Minibinder designs against a Nitrosomonadaceae carboxypeptidase regulatory-like domain-containing protein

An isoleucine set between glycines is the most distinctive residue of this site, a branched hydrocarbon side chain in a loop whose neighbours offer only backbone. The target is a carboxypeptidase regulatory-like domain-containing protein from Nitrosomonadaceae, and the binder is a helical minibinder of 66 residues. Every structure and binding outcome here comes from computation, and none from experiment.

Target sequence: MKIQSKISLIAITFTCIFSTLSFAEENPSLPPVQTQGQTQFISGGIGKDESEAILKARGSWSLMLELTQAADPRARYISDVQITIKDELNNTVLDTTVEGPYLLVKLPAGKYSLDATYNATTLHRKFNLQKGPSEKVTLVWPAAKKD

Starting binder: DEVDDFFSDPDYFLERFSESVLRKLLKRLAKAGSQRERLRRFFEYYGKRYPEYAEAFKEALKELDR

The predicted pose of the binder on its target:
């Protein structure tokens, strides 16, 4: 458990915690990094400032999801999408409901599958993450029914 | 601030974000504590103009009234 023992890097991050806590508290644009198992992610995109912060940060993240629904005159950004990502061995690496239309995920290079559910409609995607550049996956749900 | 940004181009947000995102954004604007009367008039006006978002504006008005 050397990596988990290195979580006592808490002492090293003491100064960084002080600085990052102040910075994060005064700069609310980038949502907090969350962790599920070994997977780090950022969920957000509520409004312009938050979206721009996520877009600026995406280069440091292996995967960005952009979540939209078809509409006239153009697709609209959505929220509350249920996301399940599995690796090539069919292990679930992320299972979460996102807050907004953007999700940043840090994943190793490899093959993945994605199930994304919005309003009872599930989209399926497969993607292959390579070392190096961030990958962007845009999902577009069908337009809402009109009566 | 975020309320100022919203008022600089409200149609940007209303045309690009779904009701689910707008519901969260408008509630956050209502909680910001700035320009409450301007926000109230805006929510009331656009709640009638955009019936597809009526619930989001209604919830935002409730948040302003606390």
């Amino acid at each position: 458990m050397k990596i988990q023992s290195k979580i006592s890097l808490i002492a090293i991050t003491f100064t960084c915690i002080f600085s990052t806590l102040s910075f994060a508290e005064e700069n609310p644009s980038l949502p907090p990094v969350q962790t599920q198992g070994q997977t780090q992610f950022i969920s957000g995109g509520i409004g312009k400032d938050e979206s721009e912060a996520i877009l600026k940060a995406r280069g440091s993240w292996s995967l960005m999801l952009e979540l939209t629904q078809a509409a006239d005159p153009r697709a609209r950004y959505i929220s509350d999408v249920q996301i399940t990502i599995k690796d090539e061995l069919n292990n679930t690496v992320l299972d979460t409901t996102v807050e907004g239309p953007y999700l940043l995920v840090k994943l190793p290079a490899g093959k993945y599958s994605l199930d994304a559910t919005y309003n009872a409609t599930t989209l399926h995607r497969k993607f292959n993450l390579q070392k190096g550049p961030s990958e962007k996956v845009t999902l577009v749900w069908p337009a809402a029914k009109k009566d | 601030d975020e309320v100022d940004d919203f008022f600089s181009d409200p149609d940007y947000f209303l045309e690009r974000f779904s009701e689910s995102v707008l519901r969260k954004l408008l509630k956050r604007l209502a909680k910001a504590g700035s320009q409450r009367e301007r926000l109230r008039r805006f929510f009331e006006y656009y709640g009638k103009r955009y019936p597809e978002y009526a619930e989001a504006f209604k919830e935002a008005l409730k948040e302003l009234d606390r």

On the target, that isoleucine is Ile46. Gly47 follows it, then a helical stretch carrying Lys48, Asp49 and Glu50. A second loop runs from Arg74 to Ser79, and the acidic Asp80 and Glu99 complete the site. The starting binder lays its third helix against Ile46 and Gly47, while the end of its second helix and the following loop pair with the backbone of the target's Tyr77.

All edits are to the binder. Each mutant is made from, and compared with, the best design so far, called the reference.

Mutant 1. The predicted change in binding for Leu25Phe + Arg28Lys + Tyr53Phe is an increase. In the third helix, Leu25 rests only on the target's Gly47, whereas Phe25 covers Ile46 too. Lys28 keeps the arginine's hydrogen bond to the Ile46 backbone and its salt bridge with the target's Glu50, but no longer packs against Ile46. Phe53, in a loop, lacks the hydroxyl that bonded to the target's Arg76 and now only grazes it. A flat ring plausibly suits the surface a glycine leaves open, though no single edit can take the credit. All three are carried forward.

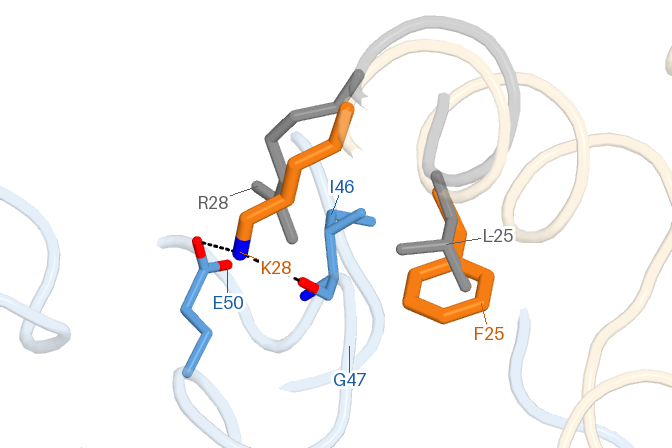
Arg28Lys and Leu25Phe beside the target's Ile46, Gly47 and Glu50, with old side chains in gray, new ones in orange and target residues in blue. The close-ups each come from a single predicted structure, whose polar contacts are dashed; the text follows the consensus of the predictions, so the two can differ.

Mutant 2. Predicted affinity with Lys24Glu falls far below that of the reference. Lys24, in the third helix, lies against the target's Ile46, forms a salt bridge with Asp80 and donates a hydrogen bond to the Glu99 backbone. With glutamate, the binder finds no reliable placement. The likely cause is a negative charge brought into an acidic patch, by a side chain that cannot donate that hydrogen bond. Lys24 stays.

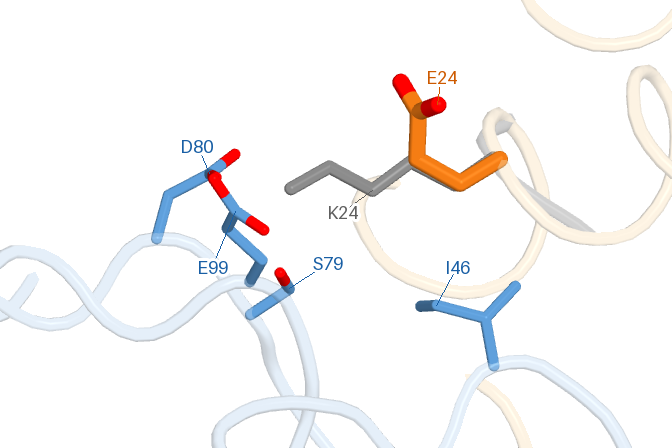
Lys24Glu with the target's Ile46, Ser79, Asp80 and Glu99.

Mutant 3. With Val21Ile applied, binding is predicted to be sharply reduced. Val21, early in the third helix, sits on the target's Ile78 and Ser79. Isoleucine keeps those contacts and reaches Ile46, Gly100 and Pro101 as well. However, the backbones of the binder's Leu14 and Phe17 lose their hydrogen bonds to the target's Arg76, and its Ser20 lets go of the Ser79 backbone. The extra carbon may prop the binder away from this loop, so that wider packing comes at the cost of fit. Valine is retained.

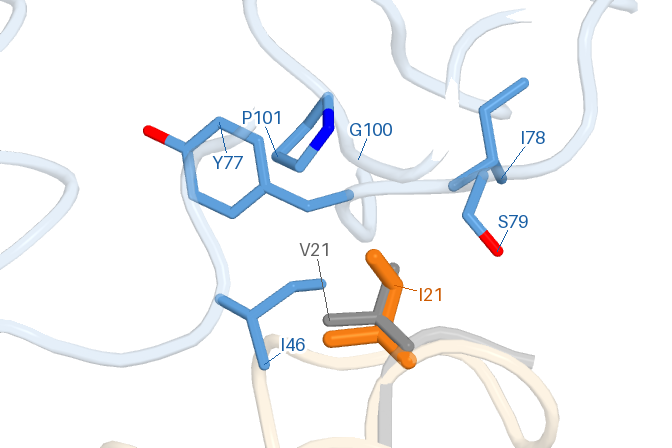
Val21Ile among the target's Ile46, Ile78, Ser79, Gly100 and Pro101.

Mutant 4. When Phe17Leu is introduced into the reference, modelled binding improves. In the loop between the second and third helices, both residues pack against the target's Tyr77 and bond to Arg76 through their backbone, so the local contacts do not explain the gain. Elsewhere, the binder's Lys28 adds a salt bridge with the target's Asp49, its Asp5 no longer sits close to that same acid, and its Ser20 loses a hydrogen bond to the Ser79 backbone. A small resettling that improves the charge pairing is one possible reading. This mutant becomes the reference.

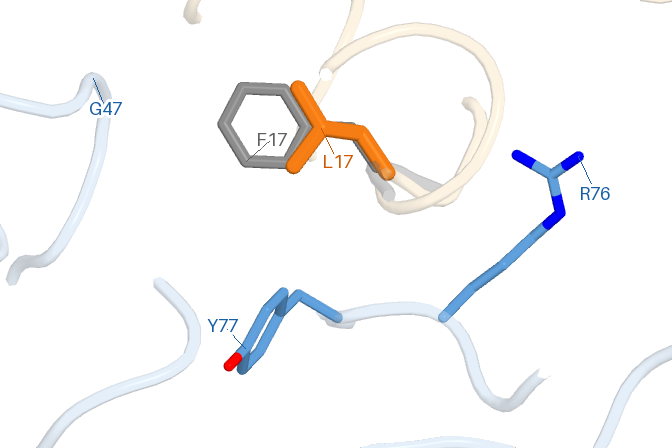
Phe17Leu near the target's Gly47, Arg76 and Tyr77.

Mutant 5. Under Arg16Leu + Ser18Tyr + Lys28Asp, interaction with the target is expected to be strongly disfavoured. No dependable pose emerges. In the reference, the binder's Arg16 and Ser18 pair backbone to backbone with the target's Tyr77, the serine hydroxyl adds a hydrogen bond to that backbone, and Lys28 bridges to Asp49 and Glu50. Tyrosine may be too bulky for the serine's place, and aspartate would face the target's acids, but the damage cannot be divided among the edits. None is kept.

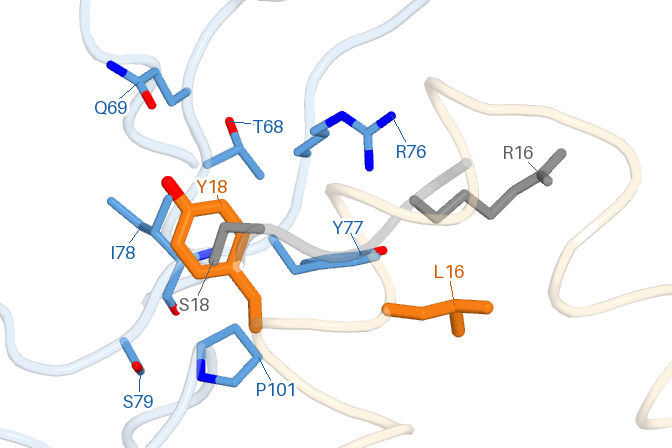
Ser18Tyr and Arg16Leu, with the mutant laid onto the earlier design's pose, near the target's Arg76, Tyr77, Ile78 and Ser79.

Mutant 6. The computed effect of Lys28Asn on binding is a decrease. Lysine reaches from the third helix to the backbone of the target's Ile46 and the carboxylates of Asp49 and Glu50. Asparagine, shorter and neutral, only brushes Ile46, and the binder's Asp5 again lies near the like-charged Asp49. Ser20 recovers its bond to the target's Ser79 backbone, which evidently does not compensate. Position 28 appears to need reach and positive charge, and the lysine remains.

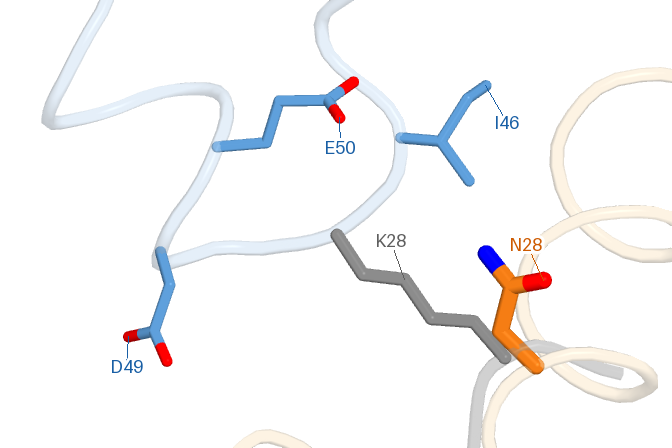
Lys28Asn facing the target's Ile46, Asp49 and Glu50.

Mutant 7. For Arg16Tyr, predicted affinity declines from the reference. Arg16, at the end of the second helix, packs against the target's Arg74 despite their shared charge. Tyrosine removes that repulsion, adds a hydrogen bond to Arg74, and keeps both the packing and the backbone pairing with Tyr77. These contacts look better and leave the decline unexplained. Arg16 stays in place.

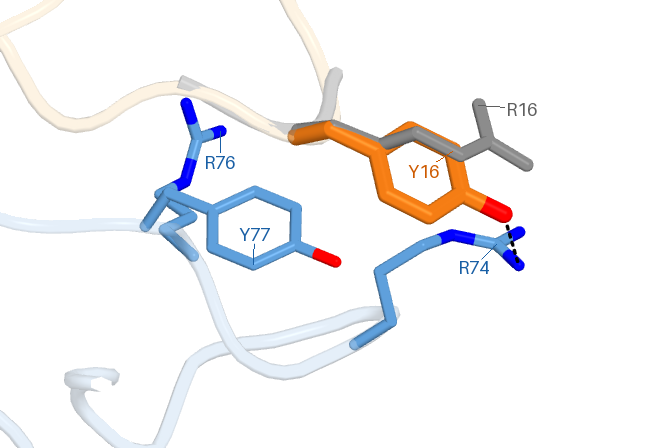
Arg16Tyr alongside the target's Arg74, Arg76 and Tyr77.

Mutant 8. With Leu17Tyr in place, binding is predicted to be enhanced. Tyrosine preserves the leucine's packing on the target's Tyr77 and its backbone bond to Arg76, and adds a hydrogen bond to the Gly47 backbone. It thus links the target's two loops. Since phenylalanine fared worse than leucine here, the hydroxyl is a likelier source of the gain than the ring alone. In the first helix, the binder's Glu2 gains a bond to the target's Glu50 backbone, and Asp5 packs on Lys48, although close to Asp49 again. The binder's Lys28 loses its bridge to Asp49, and Arg16 its packing on Arg74. Tyr17 enters the reference.

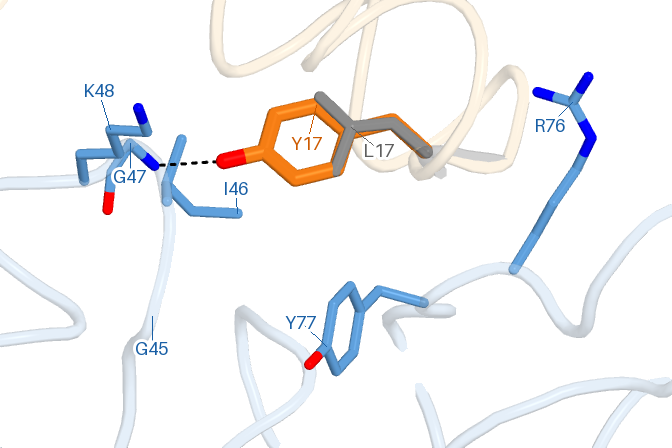
Leu17Tyr with the target's Gly47, Lys48, Arg76 and Tyr77.

Mutant 9. When Lys28Asn is introduced into this newer reference, modelled binding declines steeply. The lysine's links to the target's Ile46 backbone and Glu50 vanish, and asparagine makes no lasting contact in their place. The binder's Glu2 also loses its hold on Gly47 and the backbones of Lys48 and Asp49, while new contacts from its Asp5, Phe13 and Arg16 fail to make up the loss. The same edit has now cost predicted binding in two backgrounds, which strengthens the case for keeping Lys28.

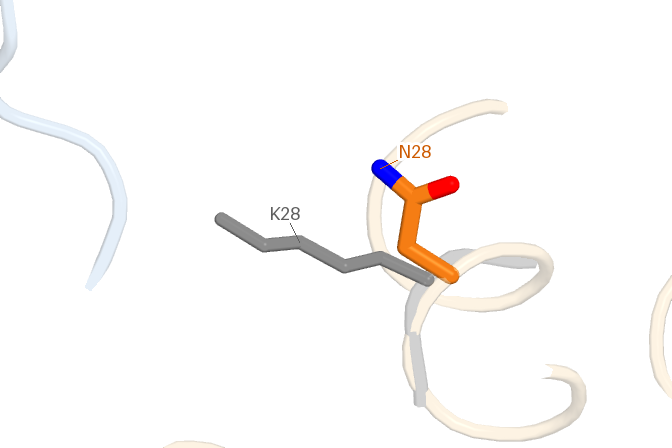
Lys28Asn, with the old binder laid onto the new pose and no target residue close enough to be drawn.

Mutant 10. Under Lys24Arg, the interaction is expected to be disfavoured. In this reference, Lys24 packs on the target's Ile46 and Ser79 and forms salt bridges with both Asp80 and Glu99. Arginine keeps Ile46 and Asp80 but leaves Ser79, and it trades the Glu99 bridge for packing and a hydrogen bond to that residue's backbone. The binder's Glu2 and Asp5 each lose contact with part of the target's helical stretch. Taken with the glutamate result, this suggests that positive charge matters and that lysine's compact tip fits better than a broad guanidinium. The reference is unchanged.

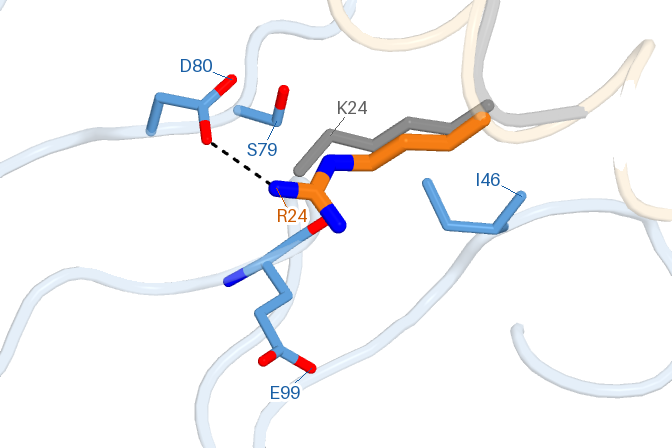
Lys24Arg amid the target's Ile46, Ser79, Asp80 and Glu99.

Mutant 11. The predicted change in binding for Asp5Pro is a large decrease. Asp5, in the first helix, lies against the target's Lys48 and close to the like-charged Asp49. Proline removes that charge, but the binder shifts, leaving Pro5 in only faint contact with Ile46 and Gly47. The binder's Glu2 loses contacts along the target's Gly47 to Asp49, while its Tyr12, Phe13 and Arg16 find new packing. Proline lacks a backbone amide hydrogen and may distort the helix, so this says little about whether aspartate itself is needed. The edit is dropped.

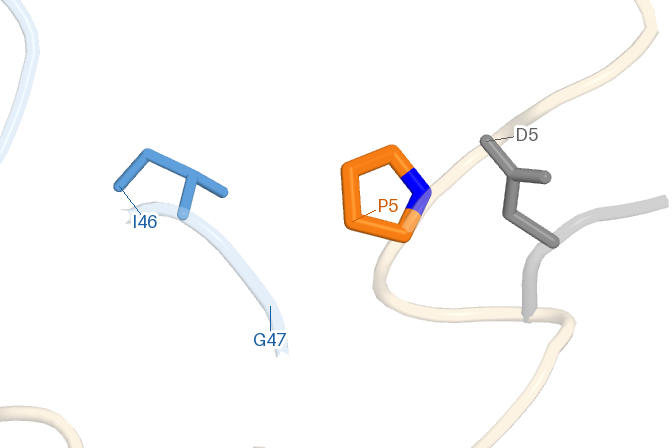
Asp5Pro, with the old binder laid onto the new pose, near the target's Ile46 and Gly47.

Mutant 12. Predicted affinity with Lys31Arg shows no real departure from the reference. Position 31 lies farther along the third helix, where neither side chain keeps in touch with the target. A swap that preserves charge away from the interface would be expected to matter little, and the lysine is left as it is.

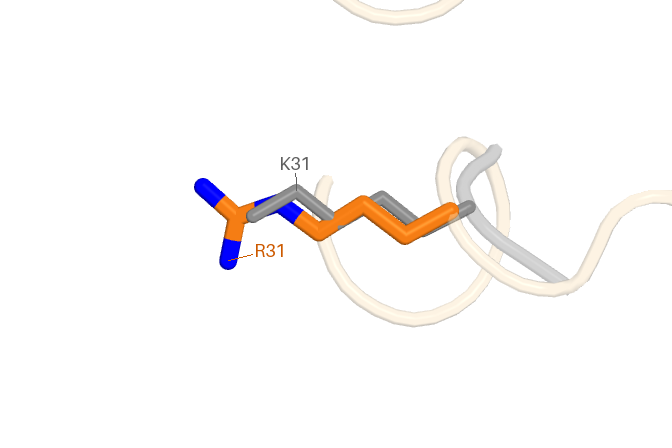
Lys31Arg, with no target residue near enough to be drawn.

Mutant 13. With Glu2Asp applied, binding is predicted to be roughly maintained. Near the start of the first helix, Glu2 packs on the target's Gly47 and Asp49 and hydrogen bonds to the backbone from Lys48 to Glu50. The shorter aspartate gives all this up and retains only an unfavourable closeness to Asp49. These contacts therefore seem to be worth little, and their loss in other mutants is probably not the main cause of those declines. The reference keeps Glu2.

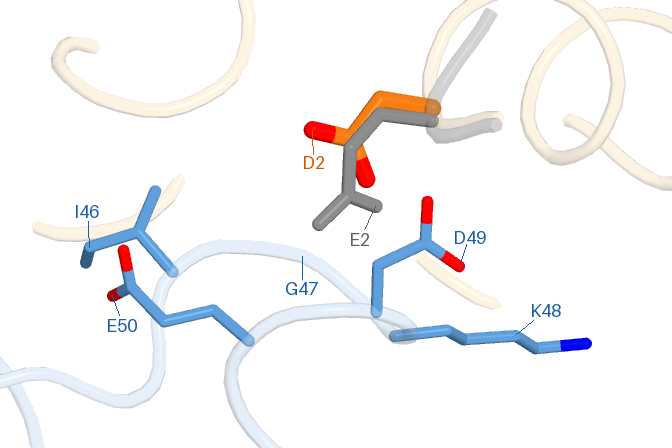
Glu2Asp beside the target's Gly47, Lys48, Asp49 and Glu50.

Mutant 14. When Asp1Ser + Glu2Asp + Asp4Glu is introduced, modelled binding holds about steady. The binder's first residue just skims the target's Asp49 in either form, and position 4 makes no stable contact before or after. Asp2 keeps a hydrogen bond from its own backbone to Asp49 but loses the glutamate's other bonds and packing. The amino terminus again looks tolerant, and none of the edits is adopted.

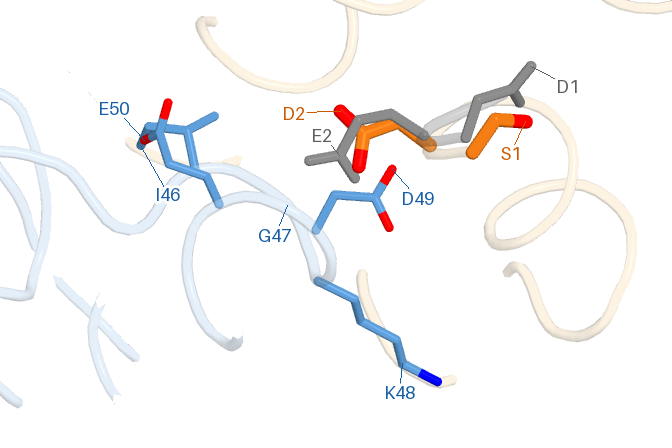
Glu2Asp and Asp1Ser near the target's Gly47, Lys48, Asp49 and Glu50.

Mutant 15. Under Glu2Asp + Phe7Leu + Leu14Ile, the interaction is expected to be essentially unaffected. Asp2 now confines its packing and hydrogen bonds to the target's Asp49, and position 7 remains off the interface. In the second helix, Ile14 bonds to the target's Arg76 just as leucine does, through backbone atoms that the swap preserves. The binder's Asp5 stops packing on Lys48 at no evident net cost. The reference stands.

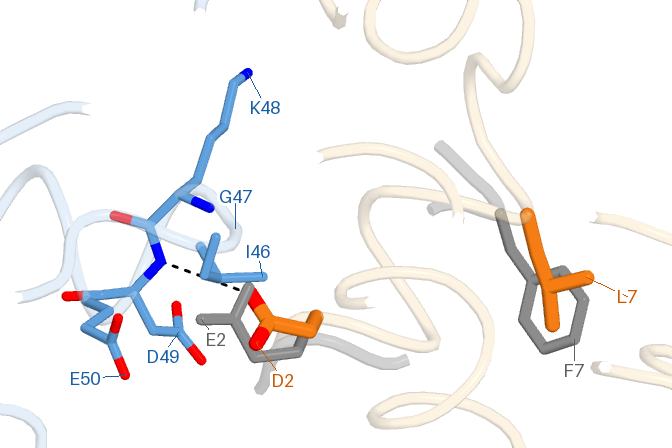
Glu2Asp and Phe7Leu, shown with the target's residues from Ile46 to Glu50.

Mutant 16. The computed effect of Val21Asn on binding is a decrease. Valine here packs on the target's Tyr77, Ile78 and Ser79. Asparagine stays against Tyr77 and Ile78 and exchanges the Ser79 packing for a hydrogen bond. The binder's Ser20 gains a bond to the target's Tyr118 and Lys28 regains Asp49, while Glu2 and Asp5 lose contacts. Shielding a polar amide from water probably costs more than the new bonds repay. With isoleucine also disfavoured, this position appears to want a side chain both small and nonpolar, and Val21 stays.

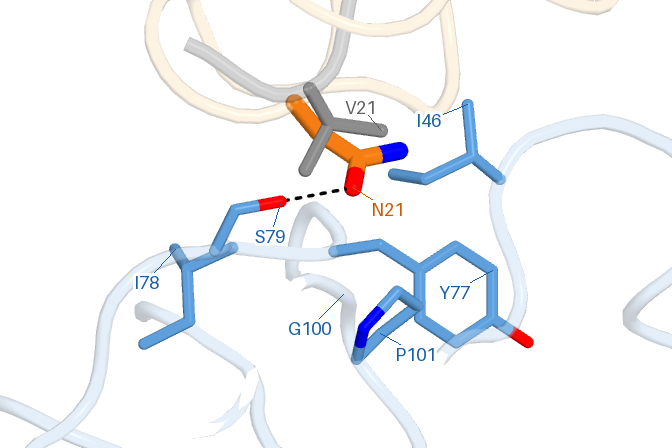
Val21Asn against the target's Tyr77, Ile78 and Ser79.

Mutant 17. For Phe25Ala, predicted affinity drops far below the reference. The phenylalanine ring covers the target's Ile46 and Gly47, whereas alanine scarcely reaches Ile46. The binder moves to a different pose, in which its Glu2 loses contacts, Asp5 makes new ones, and Asp9 bridges to the target's Lys48. A large hydrophobic side chain at position 25 thus seems to seat the third helix, although this does not isolate phenylalanine's advantage over the original leucine. Phe25 is retained.

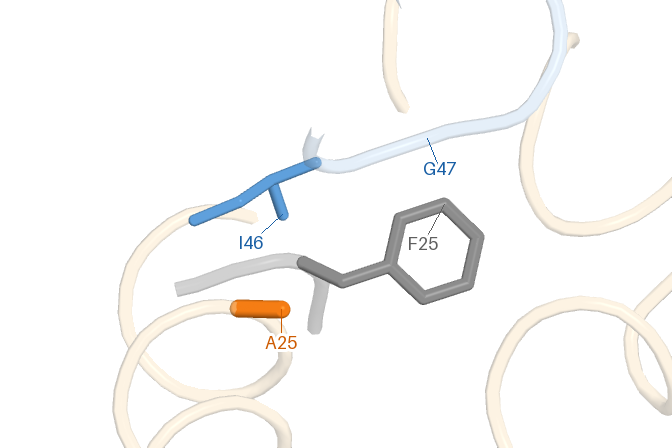
Phe25Ala over the target's Ile46 and Gly47.

The best design overall is mutant 8, which differs from the start by Phe17Tyr + Leu25Phe + Arg28Lys + Tyr53Phe. It is predicted to bind far better than the starting binder, and its modelled interface is a confident one.

Final binder: DEVDDFFSDPDYFLERYSESVLRKFLKKLAKAGSQRERLRRFFEYYGKRYPEFAEAFKEALKELDR

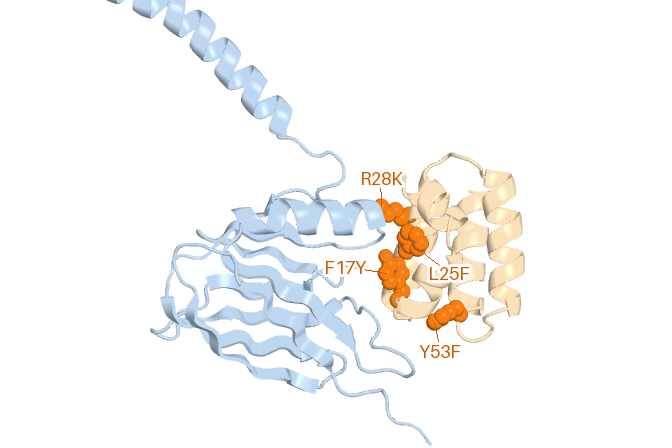
The whole final complex, with the target in pale blue, the binder in pale orange and the side chains that differ from the start as orange spheres.

The predictions favour a binder that covers the target's Ile46 and Gly47 with a large hydrophobic side chain, as Phe25 does, and places lysines on either side of it. Lys24 serves the target's Asp80 and Glu99, and Lys28 serves Glu50 and the Ile46 backbone. Against the target's second loop, they favour a small nonpolar valine at position 21 and a tyrosine at 17 that packs on Tyr77 while bonding to Gly47. The binder's Arg16 and Ser18 pair with the Tyr77 backbone, and arginine is preferred to tyrosine at 16 despite the nearby Arg74, though Ser18 is never tested alone.

The changes to avoid, by the same predictions, are an acid or arginine at binder position 24, a short neutral side chain at 28, extra bulk or polarity at 21, alanine at 25 and proline at 5. Positions 1, 2, 4, 7, 14 and 31 tolerate the modest swaps tried. Added contacts alone do not signal better predicted binding here, and the designs fare best when side chains match the size and charge of the site around the target's Ile46.